Scientist: The target is a MATH domain-containing protein from the spider Araneus ventricosus, possibly just one domain of it: MAATASNDCRRKANFTFIWTIENGSFLLVSSFLKSPTLIAKSMEKSNWSLKVDSVFRTKTLDLLLSREEDNGPDNIEIEFELSIFDTDGSPLGMTAGKETCTSSHHYWLRLYQDTDVIFFRRRGKFLPNDTFTVGCRMWRT

The starting binder is a nanobody, numbered sequentially along its chain: QVQLVESGGGLVQVGGSLRLSCVVSGSNFEGDLLGWYRQAPGKRREMVADILPSGRIFYAGSVKGRFTISRDNAKKTSYLQMNNVKPEDTGVYYCRLFDGSQYWGQGTQVTVSS

Backbone model:
Amino acid sequence: MAATASNDCRRKANFTFIWTIENGSFLLVSSFLKSPTLIAKSMEKSNWSLKVDSVFRTKTLDLLLSREEDNGPDNIEIEFELSIFDTDGSPLGMTAGKETCTSSHHYWLRLYQDTDVIFFRRRGKFLPNDTFTVGCRMWRT
Amino acid sequence: QVQLVESGGGLVQVGGSLRLSCVVSGSNFEGDLLGWYRQAPGKRREMVADILPSGRIFYAGSVKGRFTISRDNAKKTSYLQMNNVKPEDTGVYYCRLFDGSQYWGQGTQVTVSS
């Protein structure tokens, strides 16, 4: 029996979004941040943003993928991947999902449940030069 | 084991009010994202409301101004207050908890009659 090594086919994303957050250590102190709103021309010119909601007391950091007000269709079905990147652009963690998005709809993903890892134990990996870099890849389905 | 139990569903007249409850066990709760989703016959399950650990709240456009989500961390309970209900609010309402994994309740039926 011939064993063939194959990589999963990497699908080209319809939309890719990278957001670098300066002064990333500020996220330790309960923060809500919103990225610029980007227009996804490949997804019926829908409007998207990323949001970060961190809470010191619960040690949680959530990344929200949000569809903002736009003139696109009422429903957009997507697959997405959310990633945190290290100093060399390699992903440190990723989560993925599939959702049907309406205007003003939010999809949340817990990037890490223990922010002590991000801010203390592995700070050099997650906060190089005090920056926190996240990315989102989306596919119209 | 994380368990979510919805209650409070039933028959309600157009323009009326109903309050749904979701009691959660087996989780820390306070650090979890809580939500309510609904599914009408023949339709996809859709988001109704989310409440984050921070207390930030997001609503579907179709329910904004009429529905209110809240949480009581001491009772590990999520609530959905449904006011001024419409026929299109009919469906099975599911409680959702997200702690990095997602968990769903069994659902509670809401039927809006004219």

How does it sit?

Colleague: The structures and outcomes here all come from prediction, and none is an experimental measurement. The nanobody lies mainly across the target's strands. Its Leu33, Asp50, Arg96 and Phe98 gather around target Trp108, with Phe98 also reaching Leu109 and Arg110. In CDR2, Leu52 and Ser54 meet target Asp53, Arg56 lies against Phe32, and Phe58 covers Leu64 and His106. In CDR1, Glu30 forms a salt bridge with target Arg57, and Gly31 makes a backbone hydrogen bond to Arg110.

Scientist: What does the binder's Arg56 to Tyr do?

Colleague: Computed binding goes up, and this becomes the running best. Both side chains rest against target Phe32, but an aromatic ring may suit that partner better than a flexible, charged chain. Nearby, binder Leu52 now reaches Phe32 and Ser54 adds a backbone hydrogen bond to target Asp53. Binder Arg44 loses its salt bridge to target Glu77, and Asp99 its backbone bond to Gln113.

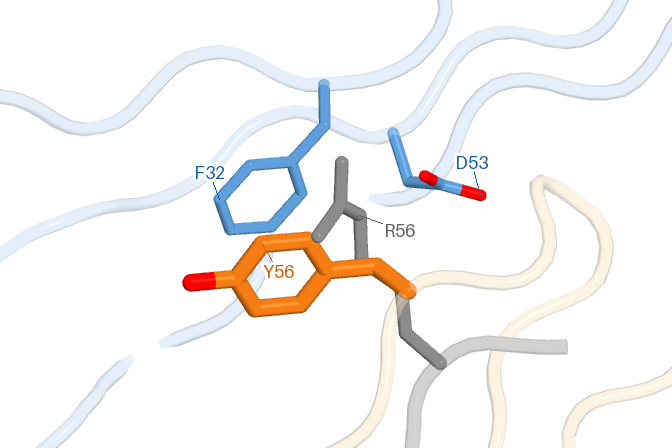
Binder Arg56 to Tyr beside target Phe32 and Asp53, with the old side chain gray, the new one orange and target residues blue. Only one of the repeated predictions is pictured each time, with dashes for its possible hydrogen bonds; the text goes by what most predictions agree on, which may be fewer bonds.

Scientist: And Arg96 to Thr, in CDR3?

Colleague: It is predicted to be neutral, so Arg96 stays. In the running best, the arginine has no consistent contact with the target, and neither does threonine, so there is probably little to lose or gain.

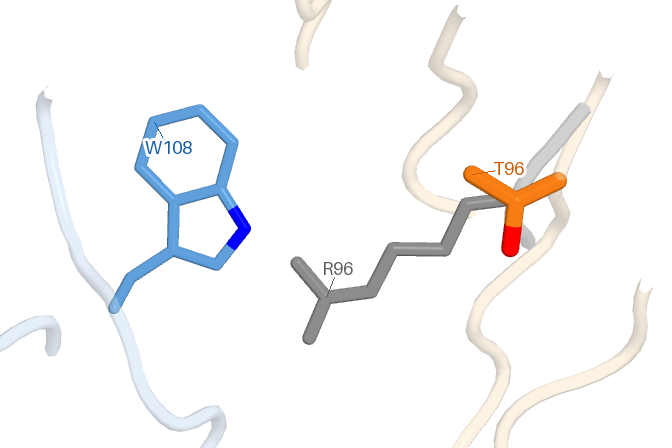
Binder Arg96 to Thr near target Trp108.

Scientist: What about Gly100 to Trp, in the same loop?

Colleague: That is expected to be a weaker binder, and it is dropped. Glycine only grazes target Arg110, whereas tryptophan lies against Gln113. Binder Leu52 gains target Leu64, while Glu30 loses its packing with Arg57. The bulky ring may shift the pose, or the loop may need glycine's flexibility.

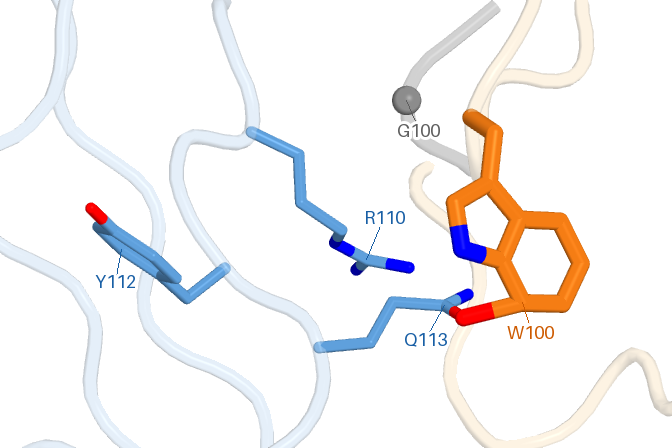
Binder Gly100 to Trp with target Arg110, Tyr112 and Gln113.

Scientist: How does Gly31 to Ala fare in CDR1?

Colleague: Computed binding holds about level, so the running best keeps glycine. Alanine preserves the backbone hydrogen bond to target Arg110 and adds contact with Thr58, and binder Asp99 regains its bond to Gln113. The methyl group fits without a clear benefit.

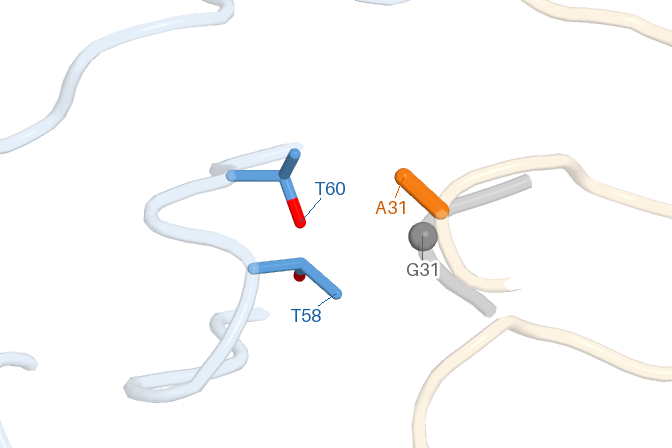
Binder Gly31 to Ala beside target Thr58 and Thr60.

Scientist: Suppose the step combines Ser54 to Pro with Arg96 to Pro?

Colleague: The pair is predicted to be severely damaging and is discarded. The variant cannot be placed reliably on the target. Binder Ser54 bonds to target Asp53 through both backbone and side chain, and proline has neither an amide hydrogen nor a hydroxyl. Arg96 has no stable contact to lose, but proline there could distort the nanobody's own strand, so either mutation could be responsible.

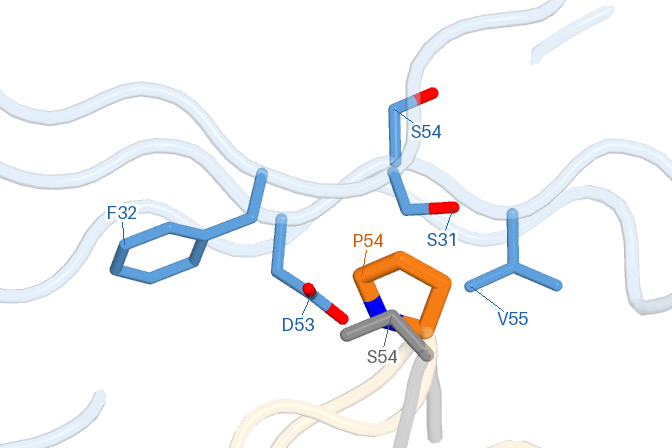
Binder Ser54 to Pro, laid onto the earlier design's pose, near target Phe32, Asp53 and Val55.

Scientist: What happens with Pro53 to Val, in CDR2?

Colleague: It is predicted to be beneficial and becomes the running best. Proline only brushes target Asp53, Val55, Asp62 and Arg110. Valine settles against Val55 and Thr58 and makes a backbone hydrogen bond to Asp53. Replacing proline frees an amide hydrogen, which plausibly helps alongside the nonpolar fit. Binder Leu52 also gains target Leu64, while Glu30 loses Thr58.

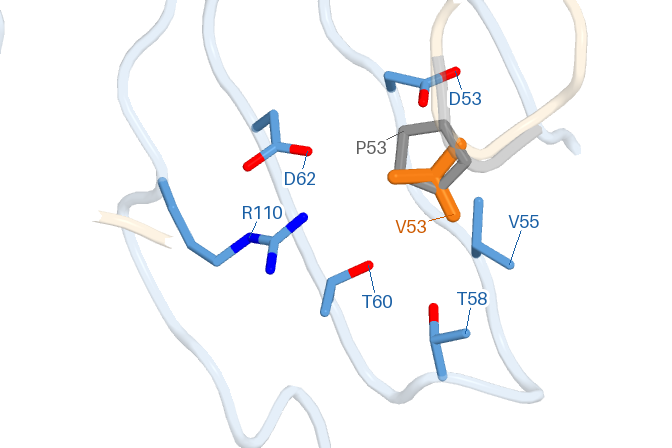
Binder Pro53 to Val among target Asp53, Val55, Thr58 and Arg110.

Scientist: And Gly31 to Ala together with Leu33 to Ile?

Colleague: Computed binding rises, and both are carried forward. Ala31 again touches target Thr58 and keeps the backbone bond to Arg110. Ile33 meets target Trp108, as leucine does, but branches closer to the backbone and may fit the ring differently. Alanine alone is predicted to be neutral on an earlier background, which hints at isoleucine, though this step cannot separate them.

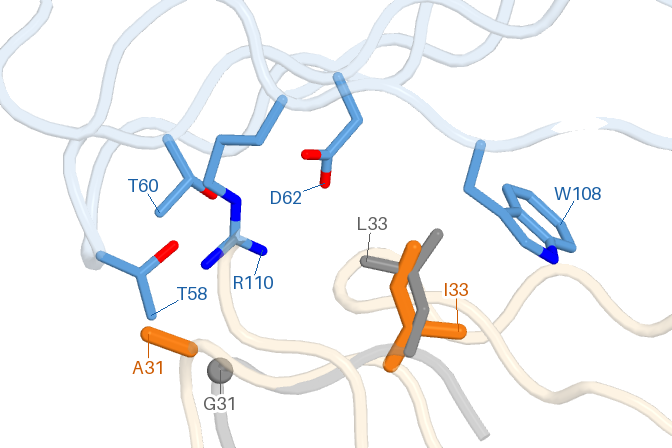
Binder Leu33 to Ile and Gly31 to Ala with target Thr58, Trp108 and Arg110.

Scientist: What does the binder's Ser54 to Tyr give?

Colleague: Computed binding falls sharply, so serine stays. Its hydrogen bonds to target Asp53 give way to a complex with no dependable arrangement. Tyrosine has a hydroxyl too, but at the far end of a large ring. Together with the proline variant, this suggests the site needs a small residue that can bond at close range.

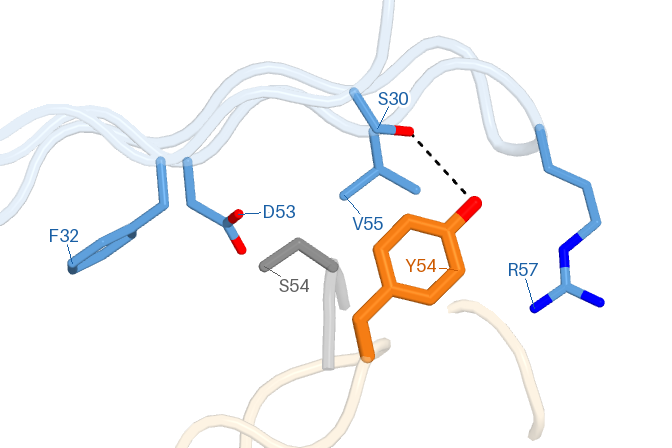
Binder Ser54 to Tyr near target Phe32, Asp53, Val55 and Arg57.

Scientist: How about Asp32 to Ser with Phe58 to Leu?

Colleague: This is expected to be a stronger binder, and it takes over as the running best. Binder position 32 only skims target Arg110 with either side chain. Phe58 touches target Phe32, Lys51, Leu64, His106 and Trp108, while leucine keeps just His106. The contacts don't explain the gain, and neither mutation can be credited alone.

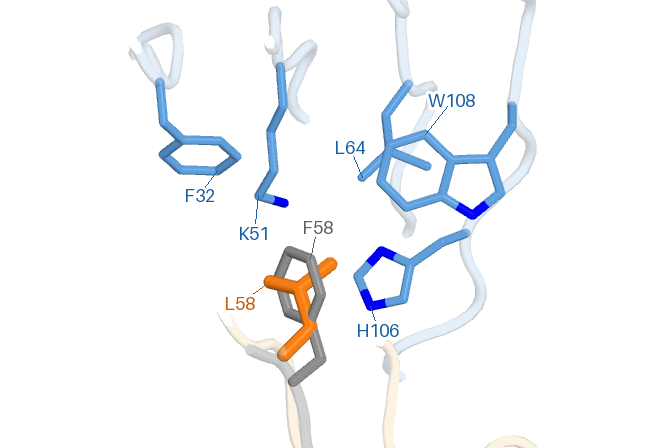
Binder Phe58 to Leu with target Phe32, Lys51, Leu64, His106 and Trp108.

Scientist: In CDR3, what about Phe98 to Trp plus Asp99 to Asn?

Colleague: They are predicted to be tolerated, with no real gain, and are not kept. Tryptophan retains target Trp108 and Leu109 but loses phenylalanine's contact with Arg110. Asn99 makes a backbone hydrogen bond to target Gln113, where aspartate merely grazes Arg110. The changes may offset each other, or both may matter little.

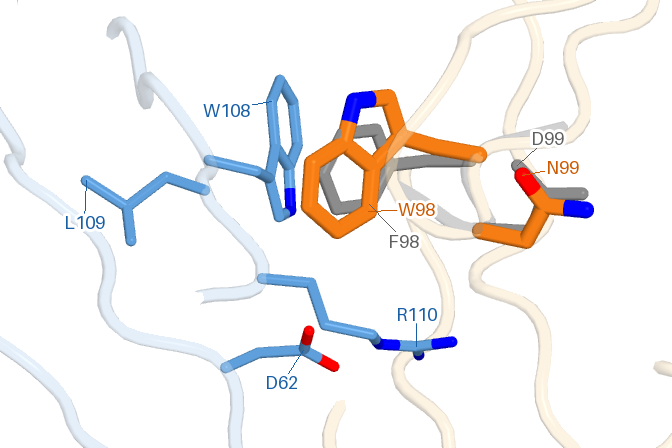
Binder Phe98 to Trp and Asp99 to Asn near target Trp108, Leu109 and Arg110.

Scientist: And Leu52 to Tyr with Arg96 to Ile?

Colleague: That combination is predicted to be deleterious and is set aside. Tyr52 keeps leucine's contacts with target Phe32 and Asp53, adds Leu64 and Trp108, and hydrogen-bonds to Trp108. Ile96 leans on that same tryptophan, which arginine hardly reaches. The added contacts don't account for the loss. Crowding is possible, but the cause could lie at either position.

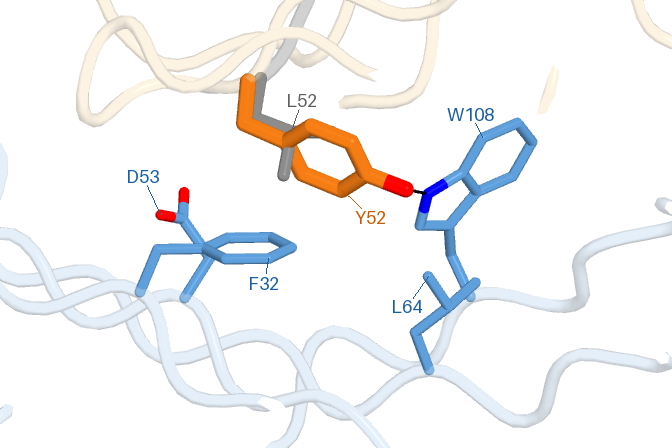
Binder Leu52 to Tyr among target Phe32, Asp53, Leu64 and Trp108.

Scientist: What does Tyr56 to Asn do?

Colleague: Computed binding is essentially unchanged, and tyrosine stays. Asparagine also rests against target Phe32, so a ring seems unnecessary here. The earlier gain may owe more to removing arginine's charge or length, although the background has changed since then.

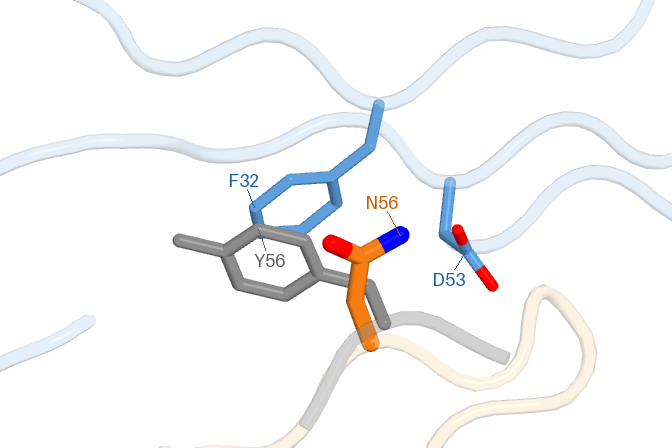
Binder Tyr56 to Asn beside target Phe32 and Asp53.

Scientist: And if Tyr56 to Asn comes with Ile33 to Leu?

Colleague: Computed binding goes down, so neither is adopted. Asn56 still meets target Phe32, and both residues at binder position 33 touch target Asp62 and Trp108. Since asparagine alone is predicted to be neutral on this background, the loss points to leucine. The partners are identical, so I infer that isoleucine's shape fits better.

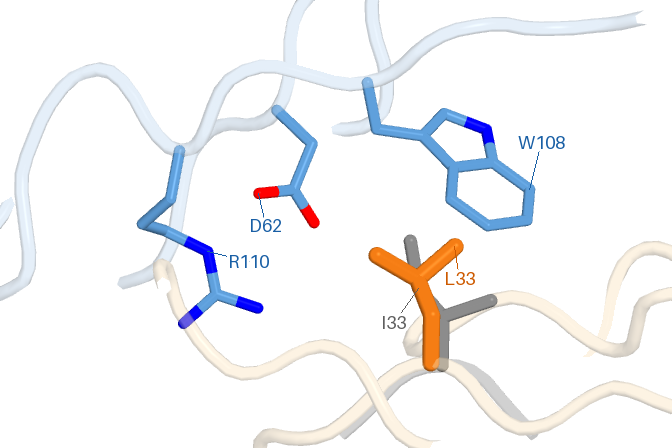
Binder Ile33 to Leu with target Asp62, Trp108 and Arg110.

Scientist: What about Leu52 to Arg?

Colleague: It is expected to be a far weaker binder and is rejected. Leucine sits against target Phe32 and Asp53, while the arginine variant finds no convincing pose. One might hope for a salt bridge to Asp53, but burying a long, charged chain here probably costs too much.

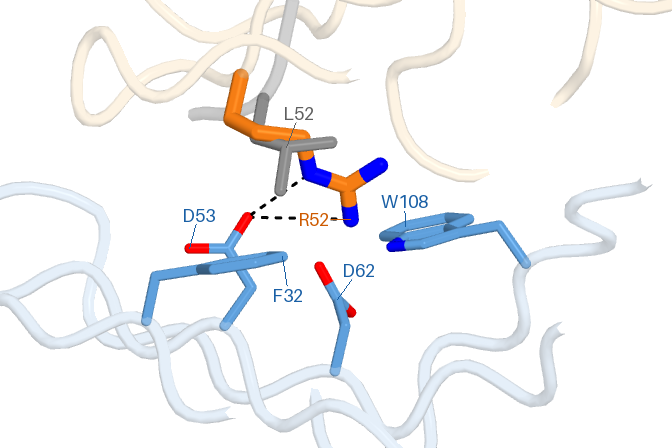
Binder Leu52 to Arg near target Phe32, Asp53, Asp62 and Trp108.

Scientist: And the opposite charge, Leu52 to Glu?

Colleague: It is predicted to be strongly deleterious, so leucine remains. Again the contacts with target Phe32 and Asp53 give way to an uncertain placement. Repulsion from Asp53 could contribute, but it cannot explain the arginine result. A preference for a compact, nonpolar side chain fits both, and the tyrosine variant too.

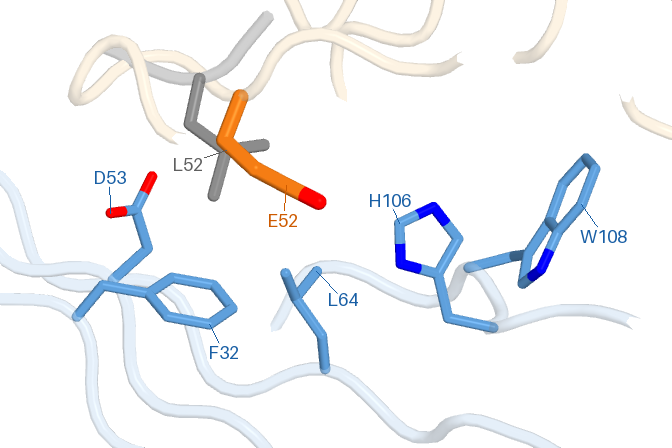
Binder Leu52 to Glu near target Phe32, Asp53, Leu64 and Trp108.

Scientist: How does Asp99 to Ser fare?

Colleague: The mutation is predicted to be neutral and is not carried forward. Aspartate lightly touches target Arg110, and serine brushes Arg110 and Gln113. The negative charge appears to contribute little at this edge.

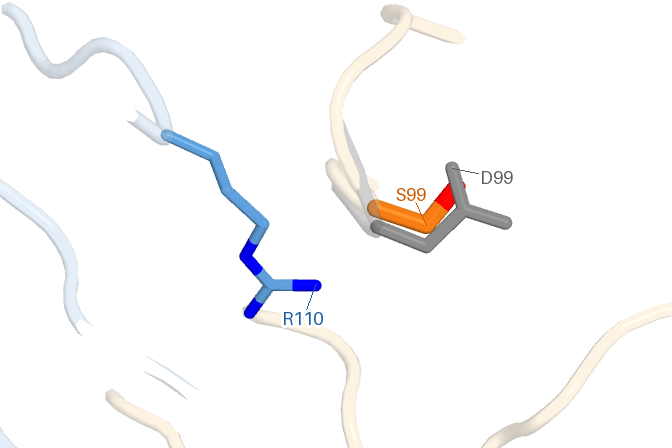
Binder Asp99 to Ser beside target Arg110.

Scientist: And Glu30 to Leu, in CDR1?

Colleague: Computed binding stays about the same, and glutamate is retained. By now it only skims target Arg57 and Thr58, and leucine skims just Thr58. The starting salt bridge is already absent, which may be why removing the charge matters so little.

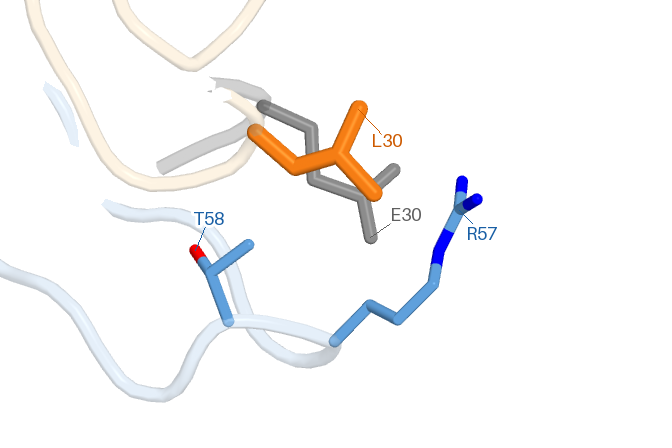
Binder Glu30 to Leu near target Arg57 and Thr58.

Scientist: Which design is best overall?

Colleague: The one carrying Gly31 to Ala, Asp32 to Ser, Leu33 to Ile, Pro53 to Val, Arg56 to Tyr and Phe58 to Leu. Its computed binding is far above the start's, and its interface is predicted with confidence.

Its sequence is: QVQLVESGGGLVQVGGSLRLSCVVSGSNFEASILGWYRQAPGKRREMVADILVSGYILYAGSVKGRFTISRDNAKKTSYLQMNNVKPEDTGVYYCRLFDGSQYWGQGTQVTVSS

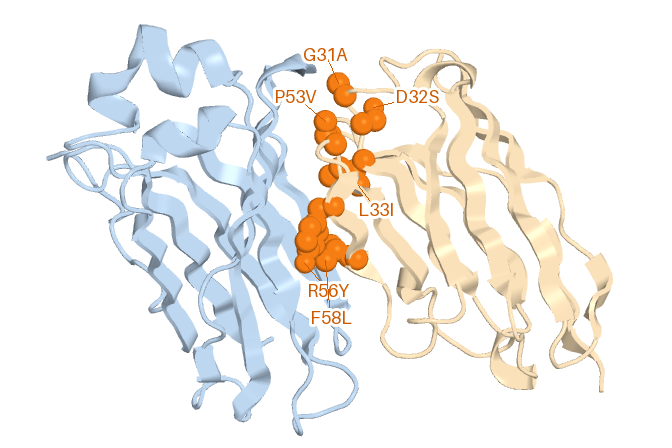
The whole final complex, with the target pale blue, the binder pale orange and side chains that differ from the start as orange spheres.

Scientist: So what does this target want from a binder?

Colleague: The predictions favor a CDR2 fitted closely around target Asp53 and Phe32. That means compact, nonpolar Leu52, a Val53 that offers a backbone hydrogen bond while meeting Val55 and Thr58, and small, hydrogen-bonding Ser54. An uncharged tyrosine or asparagine serves at binder position 56, and Leu58 suffices against target His106.

Around target Trp108, they favor branched Ile33 and an aromatic residue at binder position 98, with Ala31 holding the backbone bond to Arg110. Binder positions 30 and 99 look permissive.

They argue against either charge at binder position 52, a bulky ring at 54, tryptophan at 100, and prolines at 54 and 96 together. Extra contacts alone are a poor guide on this surface, where shape and close hydrogen bonds seem to count for more.